The target was a DUF1330 domain-containing protein from Actinomycetes.

Target sequence (residues unprefixed): MAAYVISEVEILNQTLADEYRRLAEASIHRYGGRYVVRGAQPEPVEGAWPPGRRLVIVEFPDMDRAKEWYASPEYAEALKMRQSALDRRLLFAEGLPE

Starting antibody Fv (heavy chain H:, light chain L:, each numbered sequentially): VH: QVQLQESGPGLVKPSETLSLTCTVSGFSIDGAYIHWVRQAPGKGLEWLGVIIGDGFPLYNTPFTSRLTISVDTSKNQFSLKLSSVTAADTAVYYCARLWDYAFDHWGQGTLVTVSS VL: EIVLTQSPDFQSVTPKEKVTITCRASQSVDNVLHWYQQKPDQSPKLLIKHANQLHSGIPSRFSGSGSGTDFTLTINSLEAEDAATYYCQQNFRYPFTFGQGTKLEIK

Computed backbone of the complex, before any changes:
Amino acid sequence: MAAYVISEVEILNQTLADEYRRLAEASIHRYGGRYVVRGAQPEPVEGAWPPGRRLVIVEFPDMDRAKEWYASPEYAEALKMRQSALDRRLLFAEGLPE
Amino acid sequence: QVQLQESGPGLVKPSETLSLTCTVSGFSIDGAYIHWVRQAPGKGLEWLGVIIGDGFPLYNTPFTSRLTISVDTSKNQFSLKLSSVTAADTAVYYCARLWDYAFDHWGQGTLVTVSS
Amino acid sequence: EIVLTQSPDFQSVTPKEKVTITCRASQSVDNVLHWYQQKPDQSPKLLIKHANQLHSGIPSRFSGSGSGTDFTLTINSLEAEDAATYYCQQNFRYPFTFGQGTKLEIK
């Protein structure tokens, strides 16, 4: 079953966020992940969505690969700047059987 | 100065739970990866697991049913619990920081003996 | 899981000799292989990361080479303080694994 990594993001520092994204993208691809939503401003249909908050969704082949990515030395390099670069809520969700 | 220090009881009875703490200082634990590694007397090093964030652990396969790794960020402490121990779990237990792709700092290690 | 096999398990060596230790991986780990030194009753100490990158503060007599499945740690002029057990370690893929170790003793 595919796994989805879902991030709701506010950019705190654009320069650091650019660097974070470059490092995070490389680590995601190394662990078999692919972006399915990449920083889009959601269009709220019901309920409020804070202005400037963006949505990122990454698909991994399964939950084990997503967990390995998150724990990886490659992703750890991006995490060094994440707190200064952006504020986020991060969720892992298991998809349906293929 | 980066420091890691393991602590806990040196003797644990079979079938009970081994419980250790790693106290860290000299670096921010936000985004830091603290791993646990053990070494049976006269044997090699065995990776046990890691915790990232507030409770996202990853364990080595033989330990998935017995091992719990956790963190208390308010105390700069990482914890390891290994349930249902046997003599095979007698080892020196290390915590180690992963930084720049490798384990650059290790605690001094603590020997845990599983014996009646 | 990726098995790392070191050779030799043990070697008795004379100071100033060149010492070579090998590490073979059961499948490619690219260059994501690291070397540690452990002296008796001490914690492991990082020597080399990514096959050939000498860690800060480590003497230049230590060097590493290799990629894929075959890796080598070299001590170009052994000193008495180098008597220790040496481990290779991969973190290319979980679970992380160590070689079984190579013990060097001084004659």

All structures and binding effects here were computed, and none was measured experimentally.

Round 1. Swapping in L:Y94G gave a weaker predicted binder. In CDR-L3, L:Tyr94 had rested against Glu68 and Ala71 and hydrogen-bonded to the Ala71 backbone. With glycine, the complex could not be modelled reliably, probably because no side chain remained to cover that patch.

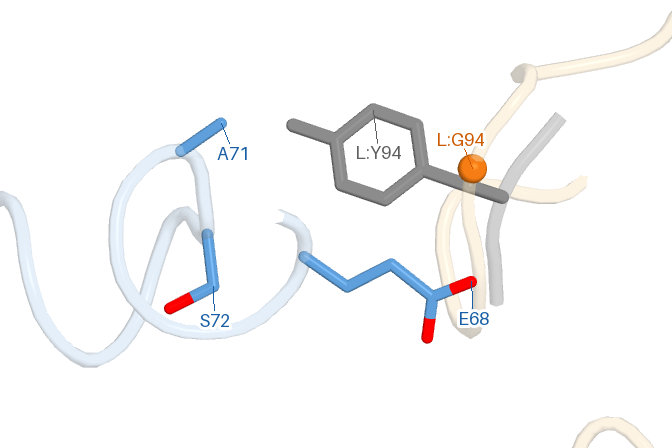
L:Y94G beside Glu68, Ala71 and Ser72, with the old side chain gray, the new residue orange and the target's residues blue. Here and below, any dashes link polar atoms that lie close in one sampled model; the description keeps to bonds found in a majority of the models.

Round 2. Honestly, the L:F92Q mutant looked like a step backward in the prediction. L:Phe92 had lain against Arg30 and hydrogen-bonded to it through its own backbone. No dependable pose emerged, suggesting that polar glutamine substituted poorly for nonpolar packing along the arginine.

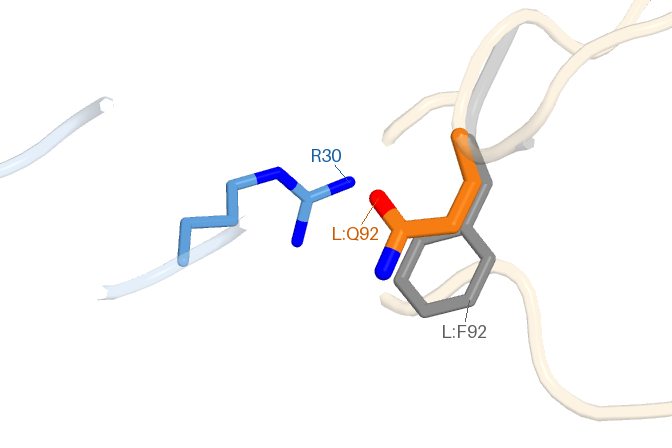
L:F92Q near Arg30, overlaid on the earlier pose.

Round 3. Engineered into the incumbent, H:Y33M and L:Y94R loosened predicted binding. H:Tyr33, in CDR-H1, had contacted Ala71, Ala76 and Leu79 and hydrogen-bonded to the Tyr70 backbone. Two rings around Ala71 went at once, so the uncertain docking could be pinned on neither.

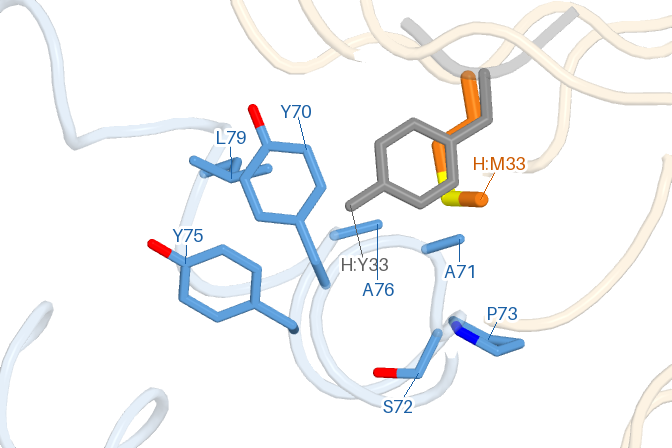
H:Y33M among Tyr70, Ala71, Ala76 and Leu79.

Round 4. L:Y94F appeared beneficial to modelled binding and entered the incumbent. L:Phe94 gave up the hydrogen bond to Ala71 but kept the packing, reached Lys67 and bonded to Glu68 through its own backbone. Elsewhere, L:Asn31 gained a hydrogen bond to Arg30, while L:Phe92 stopped packing there. The ring, it seemed, suited this patch better without its hydroxyl.

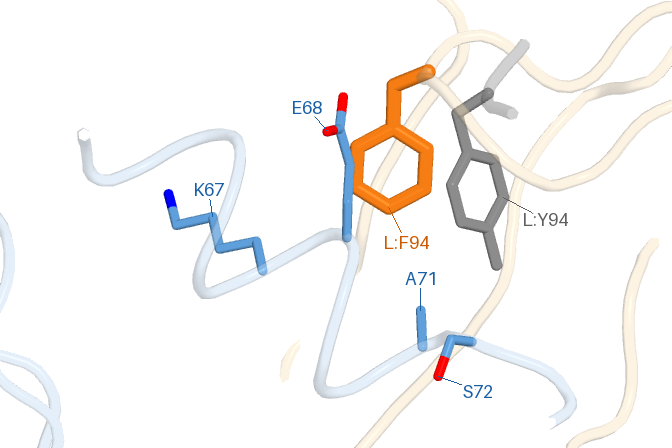
L:Y94F with Lys67, Glu68, Ala71 and Ser72.

Round 5. Checked L:H50N in silico; it looked like a downgrade. L:His50, in CDR-L2, had touched Glu74 and hydrogen-bonded to it. Asparagine made no lasting contact, perhaps for lack of reach, and H:Tyr33 also came away from Tyr70 and Leu79.

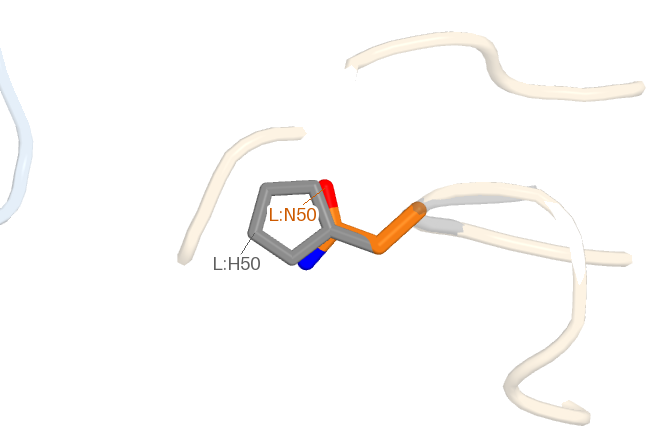
L:H50N, with the old binder overlaid on the new pose and no target residue close enough to draw.

Round 6. With the binder carrying H:G31F, H:Y33T, H:W99S and L:F96L, predicted affinity fell sharply. Gone were the rings of H:Tyr33, over Tyr70, Ala71 and Leu79, and H:Trp99, against Lys80. The other two positions had only grazed the target. Lost aromatic surface plausibly explained why no convincing complex formed, though no edit was isolated.

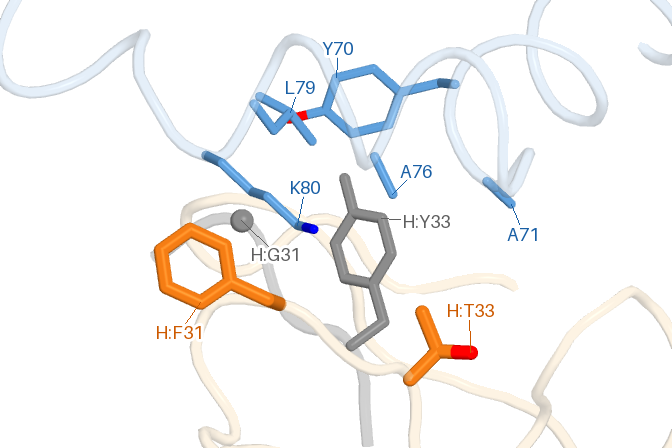
H:Y33T and H:G31F near Tyr70, Ala71, Ala76 and Leu79.

Round 7. Swapping in H:G31D and H:F56E gave a stronger predicted binder, the new incumbent. H:Asp31 met Leu79 and formed a salt bridge with Arg82, while H:Glu56, in CDR-H2, kept the Lys67 contact and added a salt bridge to it. Pairing acids with basic residues may have helped, but the pose also shifted, and neither edit could be credited alone.

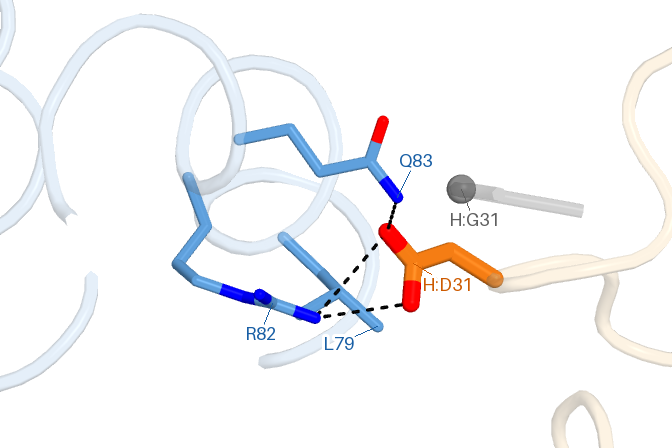
H:G31D beside Leu79, Arg82 and Gln83, with the old binder overlaid on the new pose.

Round 8. The L:N91Y, L:F94Y mutant looked, frankly, like a long step backward in the model. L:Asn91 had sat against Pro73, where tyrosine may have been too bulky, and L:Tyr94 restored the hydroxyl disfavored in round 4. There was no trustworthy pose to confirm either idea.

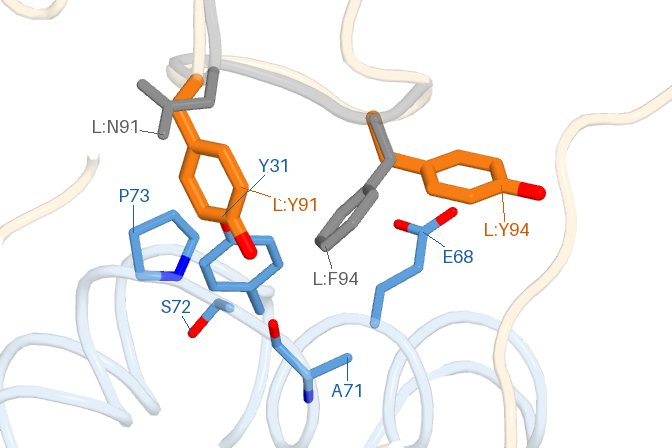
L:F94Y and L:N91Y near Glu68, Ala71 and Pro73, overlaid on the earlier pose.

Round 9. Built into the incumbent, H:L58K and H:W99Y greatly loosened computed binding. H:Leu58 had covered Glu68 and Ala71, and H:Trp99 had flanked Lys80. The docking became uncertain; a charge beside Ala71, a smaller ring along Lys80, or both could have been responsible.

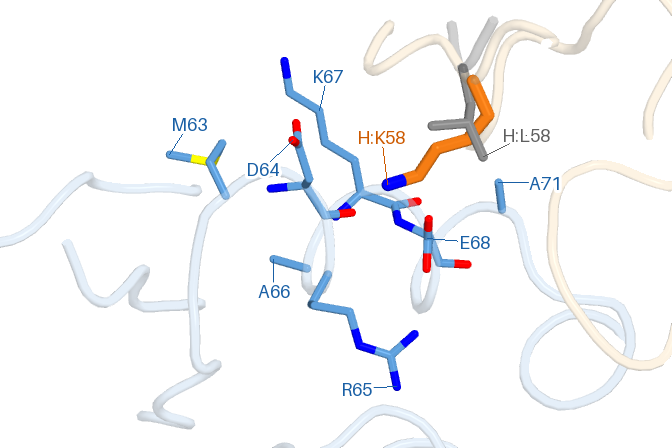
H:L58K near Lys67, Glu68 and Ala71, overlaid on the earlier pose.

Round 10. Together, H:Y101L, L:H55Q, L:N91T and L:F94Y appeared highly detrimental to predicted binding. H:Tyr101, in CDR-H3, had spanned Pro73, Glu74 and Glu77, whereas L:His55 had no stable partner. Losing that ring and restoring L:Tyr94 were plausible causes, but the variant could not be placed reliably.

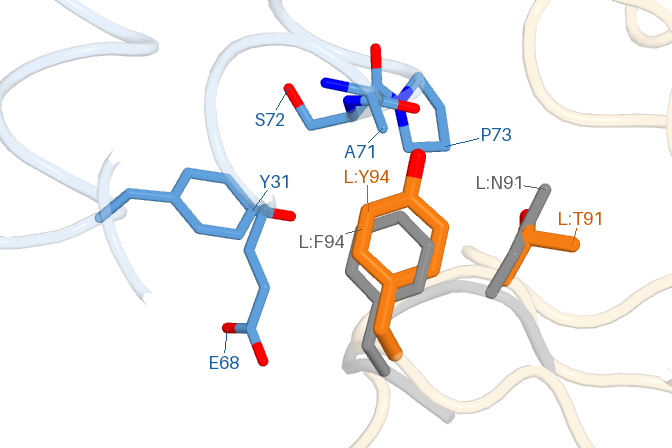
L:F94Y and L:N91T near Glu68, Ala71 and Pro73, overlaid on the earlier pose.

Round 11. Checked H:D30N, H:I52F, H:L58I and H:D100T in silico; they looked like a major downgrade. H:Ile52 had fitted against Tyr70 and Leu79, H:Asp100 had paired with Lys80, and H:Asp30 had only brushed Gln83. No clear pose emerged, perhaps because the reshaped hydrophobic side chains at H:52 and H:58 no longer fitted.

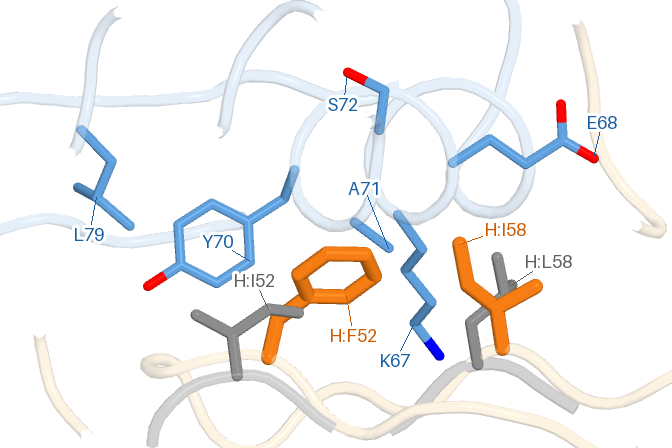
H:I52F and H:L58I near Glu68, Tyr70, Ala71 and Leu79, overlaid on the earlier pose.

Round 12. With the binder carrying H:D54N, H:E56F, L:V32K and L:N91T, predicted affinity rose, and all four entered the incumbent. The restored H:Phe56 lay against the target's Lys67 and Phe92. H:Asn54 and L:Lys32 had no steady partners, L:Thr91 only skimmed Pro73, and the salt bridges to Lys67 and Lys80 disappeared. The contacts did not readily explain the gain.

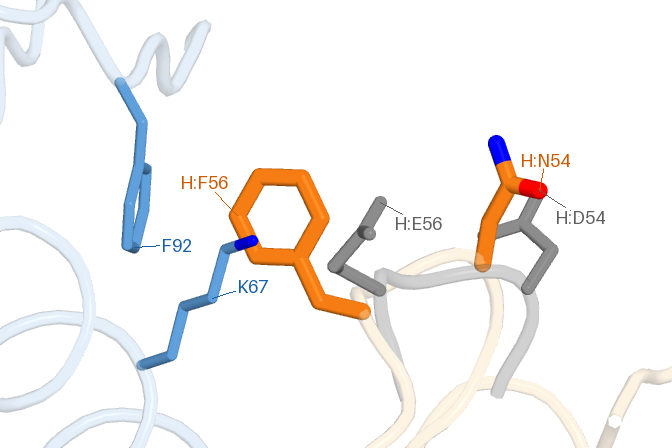
H:E56F and H:D54N with the target's Lys67 and Phe92.

Round 13. Swapping in H:Y33I and L:F92E left a far weaker predicted binder. Isoleucine could not reproduce the tyrosine's hydrogen bond to Tyr70, and glutamate replaced the ring against Arg30. Any attraction to that arginine was apparently insufficient, and the complex had no well-defined arrangement.

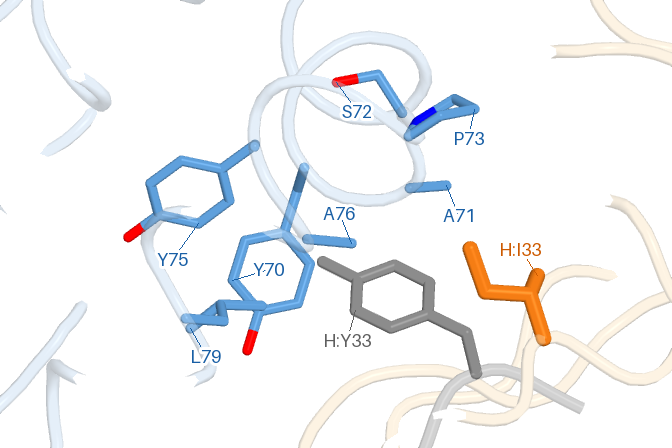
H:Y33I among Tyr70, Ala71, Ala76 and Leu79.

Round 14. Honestly, the mutant with H:Y33Q, H:P57T, H:Y101E and L:F94Y looked like a large predicted setback. The antibody docked differently, with H:Gln33 hydrogen-bonding to Ser84, H:Glu101 against Leu12, and L:Tyr94 on Asn13, Thr15 and Leu16. Replacing two central rings with polar side chains probably undermined the original site.

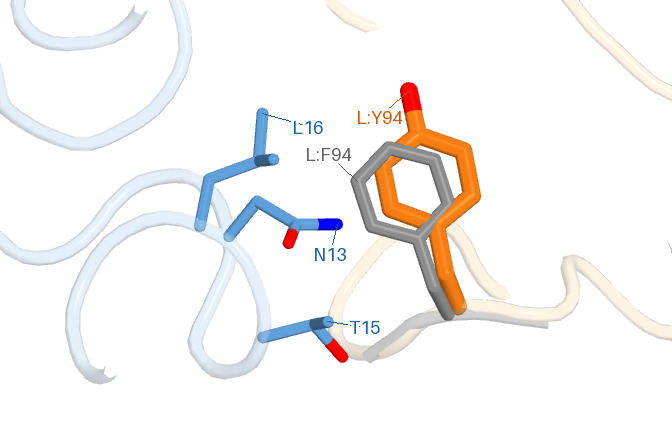
L:F94Y beside Asn13, Thr15 and Leu16, with the old binder overlaid on the new pose.

Round 15. Engineered into the incumbent, H:Y33A, H:G55P, H:Y101G and L:F92M severely loosened modelled binding. H:Ala33 and H:Pro55 made no lasting contact, and H:Gly101 merely grazed Pro73 and Glu77. L:Met92 preserved both interactions with Arg30, which pointed toward the heavy-chain edits as the likelier cause.

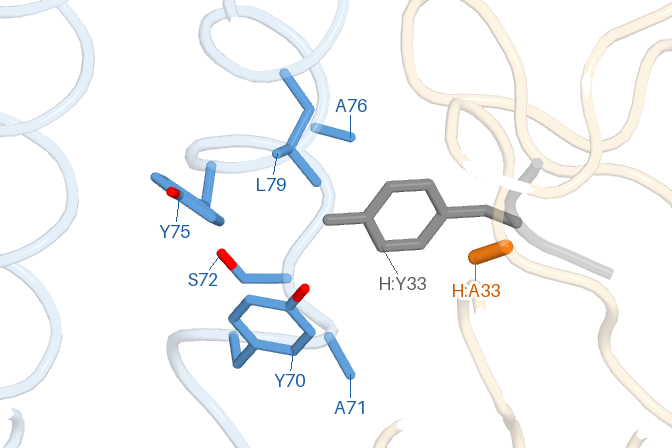
H:Y33A with Tyr70, Ala71, Ala76 and Leu79.

Round 16. H:F56W with L:F96Y appeared strongly detrimental to computed binding. H:Trp56 kept the same partners, but L:Tyr96 only brushed Pro73, where phenylalanine had packed, and H:Leu58 slid from Glu68 and Ala71 to Lys67. Either enlarged side chain might have disturbed the fit.

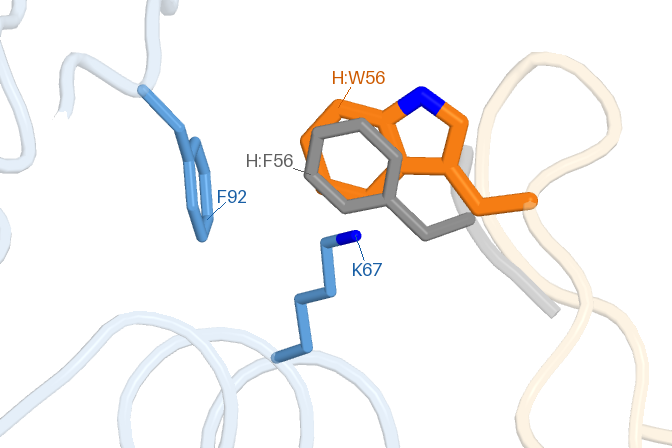
H:F56W beside the target's Lys67 and Phe92.

Round 17. Checked H:F56Y, H:L58I, H:Y101R and L:F94W in silico; they looked like a steep downgrade. Three edits reshaped the packing around Lys67, Glu68 and Ala71, while arginine removed a ring from Pro73. Crowding or lost packing may have outweighed any attraction to Glu74 and Glu77, though no credible pose showed this.

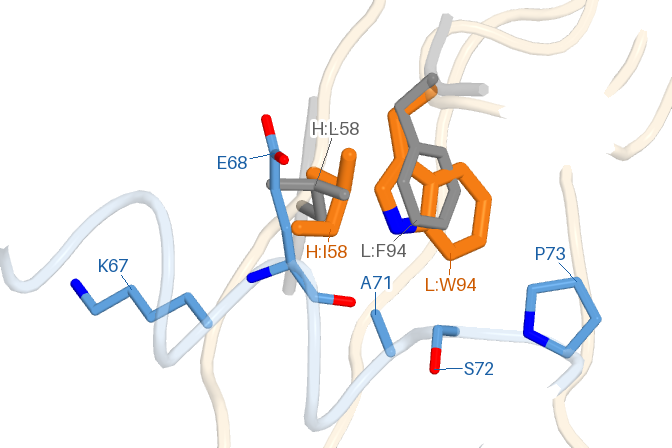
L:F94W and H:L58I near Lys67, Glu68 and Ala71, overlaid on the earlier pose.

The best design was the round 12 incumbent, carrying H:G31D, H:D54N, L:V32K, L:N91T and L:Y94F. It was predicted to bind far better than the start, with moderate confidence in its interface.

Final sequence: VH: QVQLQESGPGLVKPSETLSLTCTVSGFSIDDAYIHWVRQAPGKGLEWLGVIIGNGFPLYNTPFTSRLTISVDTSKNQFSLKLSSVTAADTAVYYCARLWDYAFDHWGQGTLVTVSS VL: EIVLTQSPDFQSVTPKEKVTITCRASQSVDNKLHWYQQKPDQSPKLLIKHANQLHSGIPSRFSGSGSGTDFTLTINSLEAEDAATYYCQQTFRFPFTFGQGTKLEIK

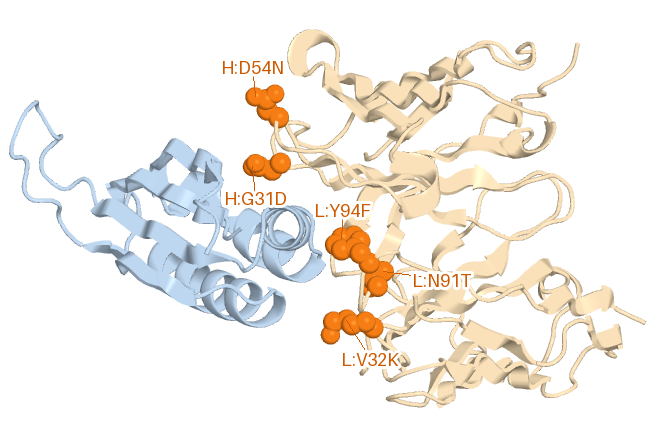
The final complex, with the target pale blue, the binder pale orange and side chains that differ from the start as orange spheres.

Overall, the predictions favored aromatic and nonpolar cover over the target's largely helical stretch from Lys67 to Arg82. That meant H:Tyr33 bonding to the Tyr70 backbone, H:Ile52 and H:Leu58 packing nearby, H:Phe56 and H:Trp99 lying along lysines, and H:Leu98, H:Tyr101 and L:Phe96 surrounding Pro73. At the edge, acidic H:Asp31 paired with Arg82.

Single edits supported phenylalanine over tyrosine or glycine at L:94, phenylalanine over glutamine at L:92, and histidine over asparagine at L:50. The other preferences rested on contacts and combined edits, and were less certain. The predictions argued against replacing H:Tyr33, H:Trp99 or H:Tyr101, enlarging side chains that already packed well, and trading central packing for charge.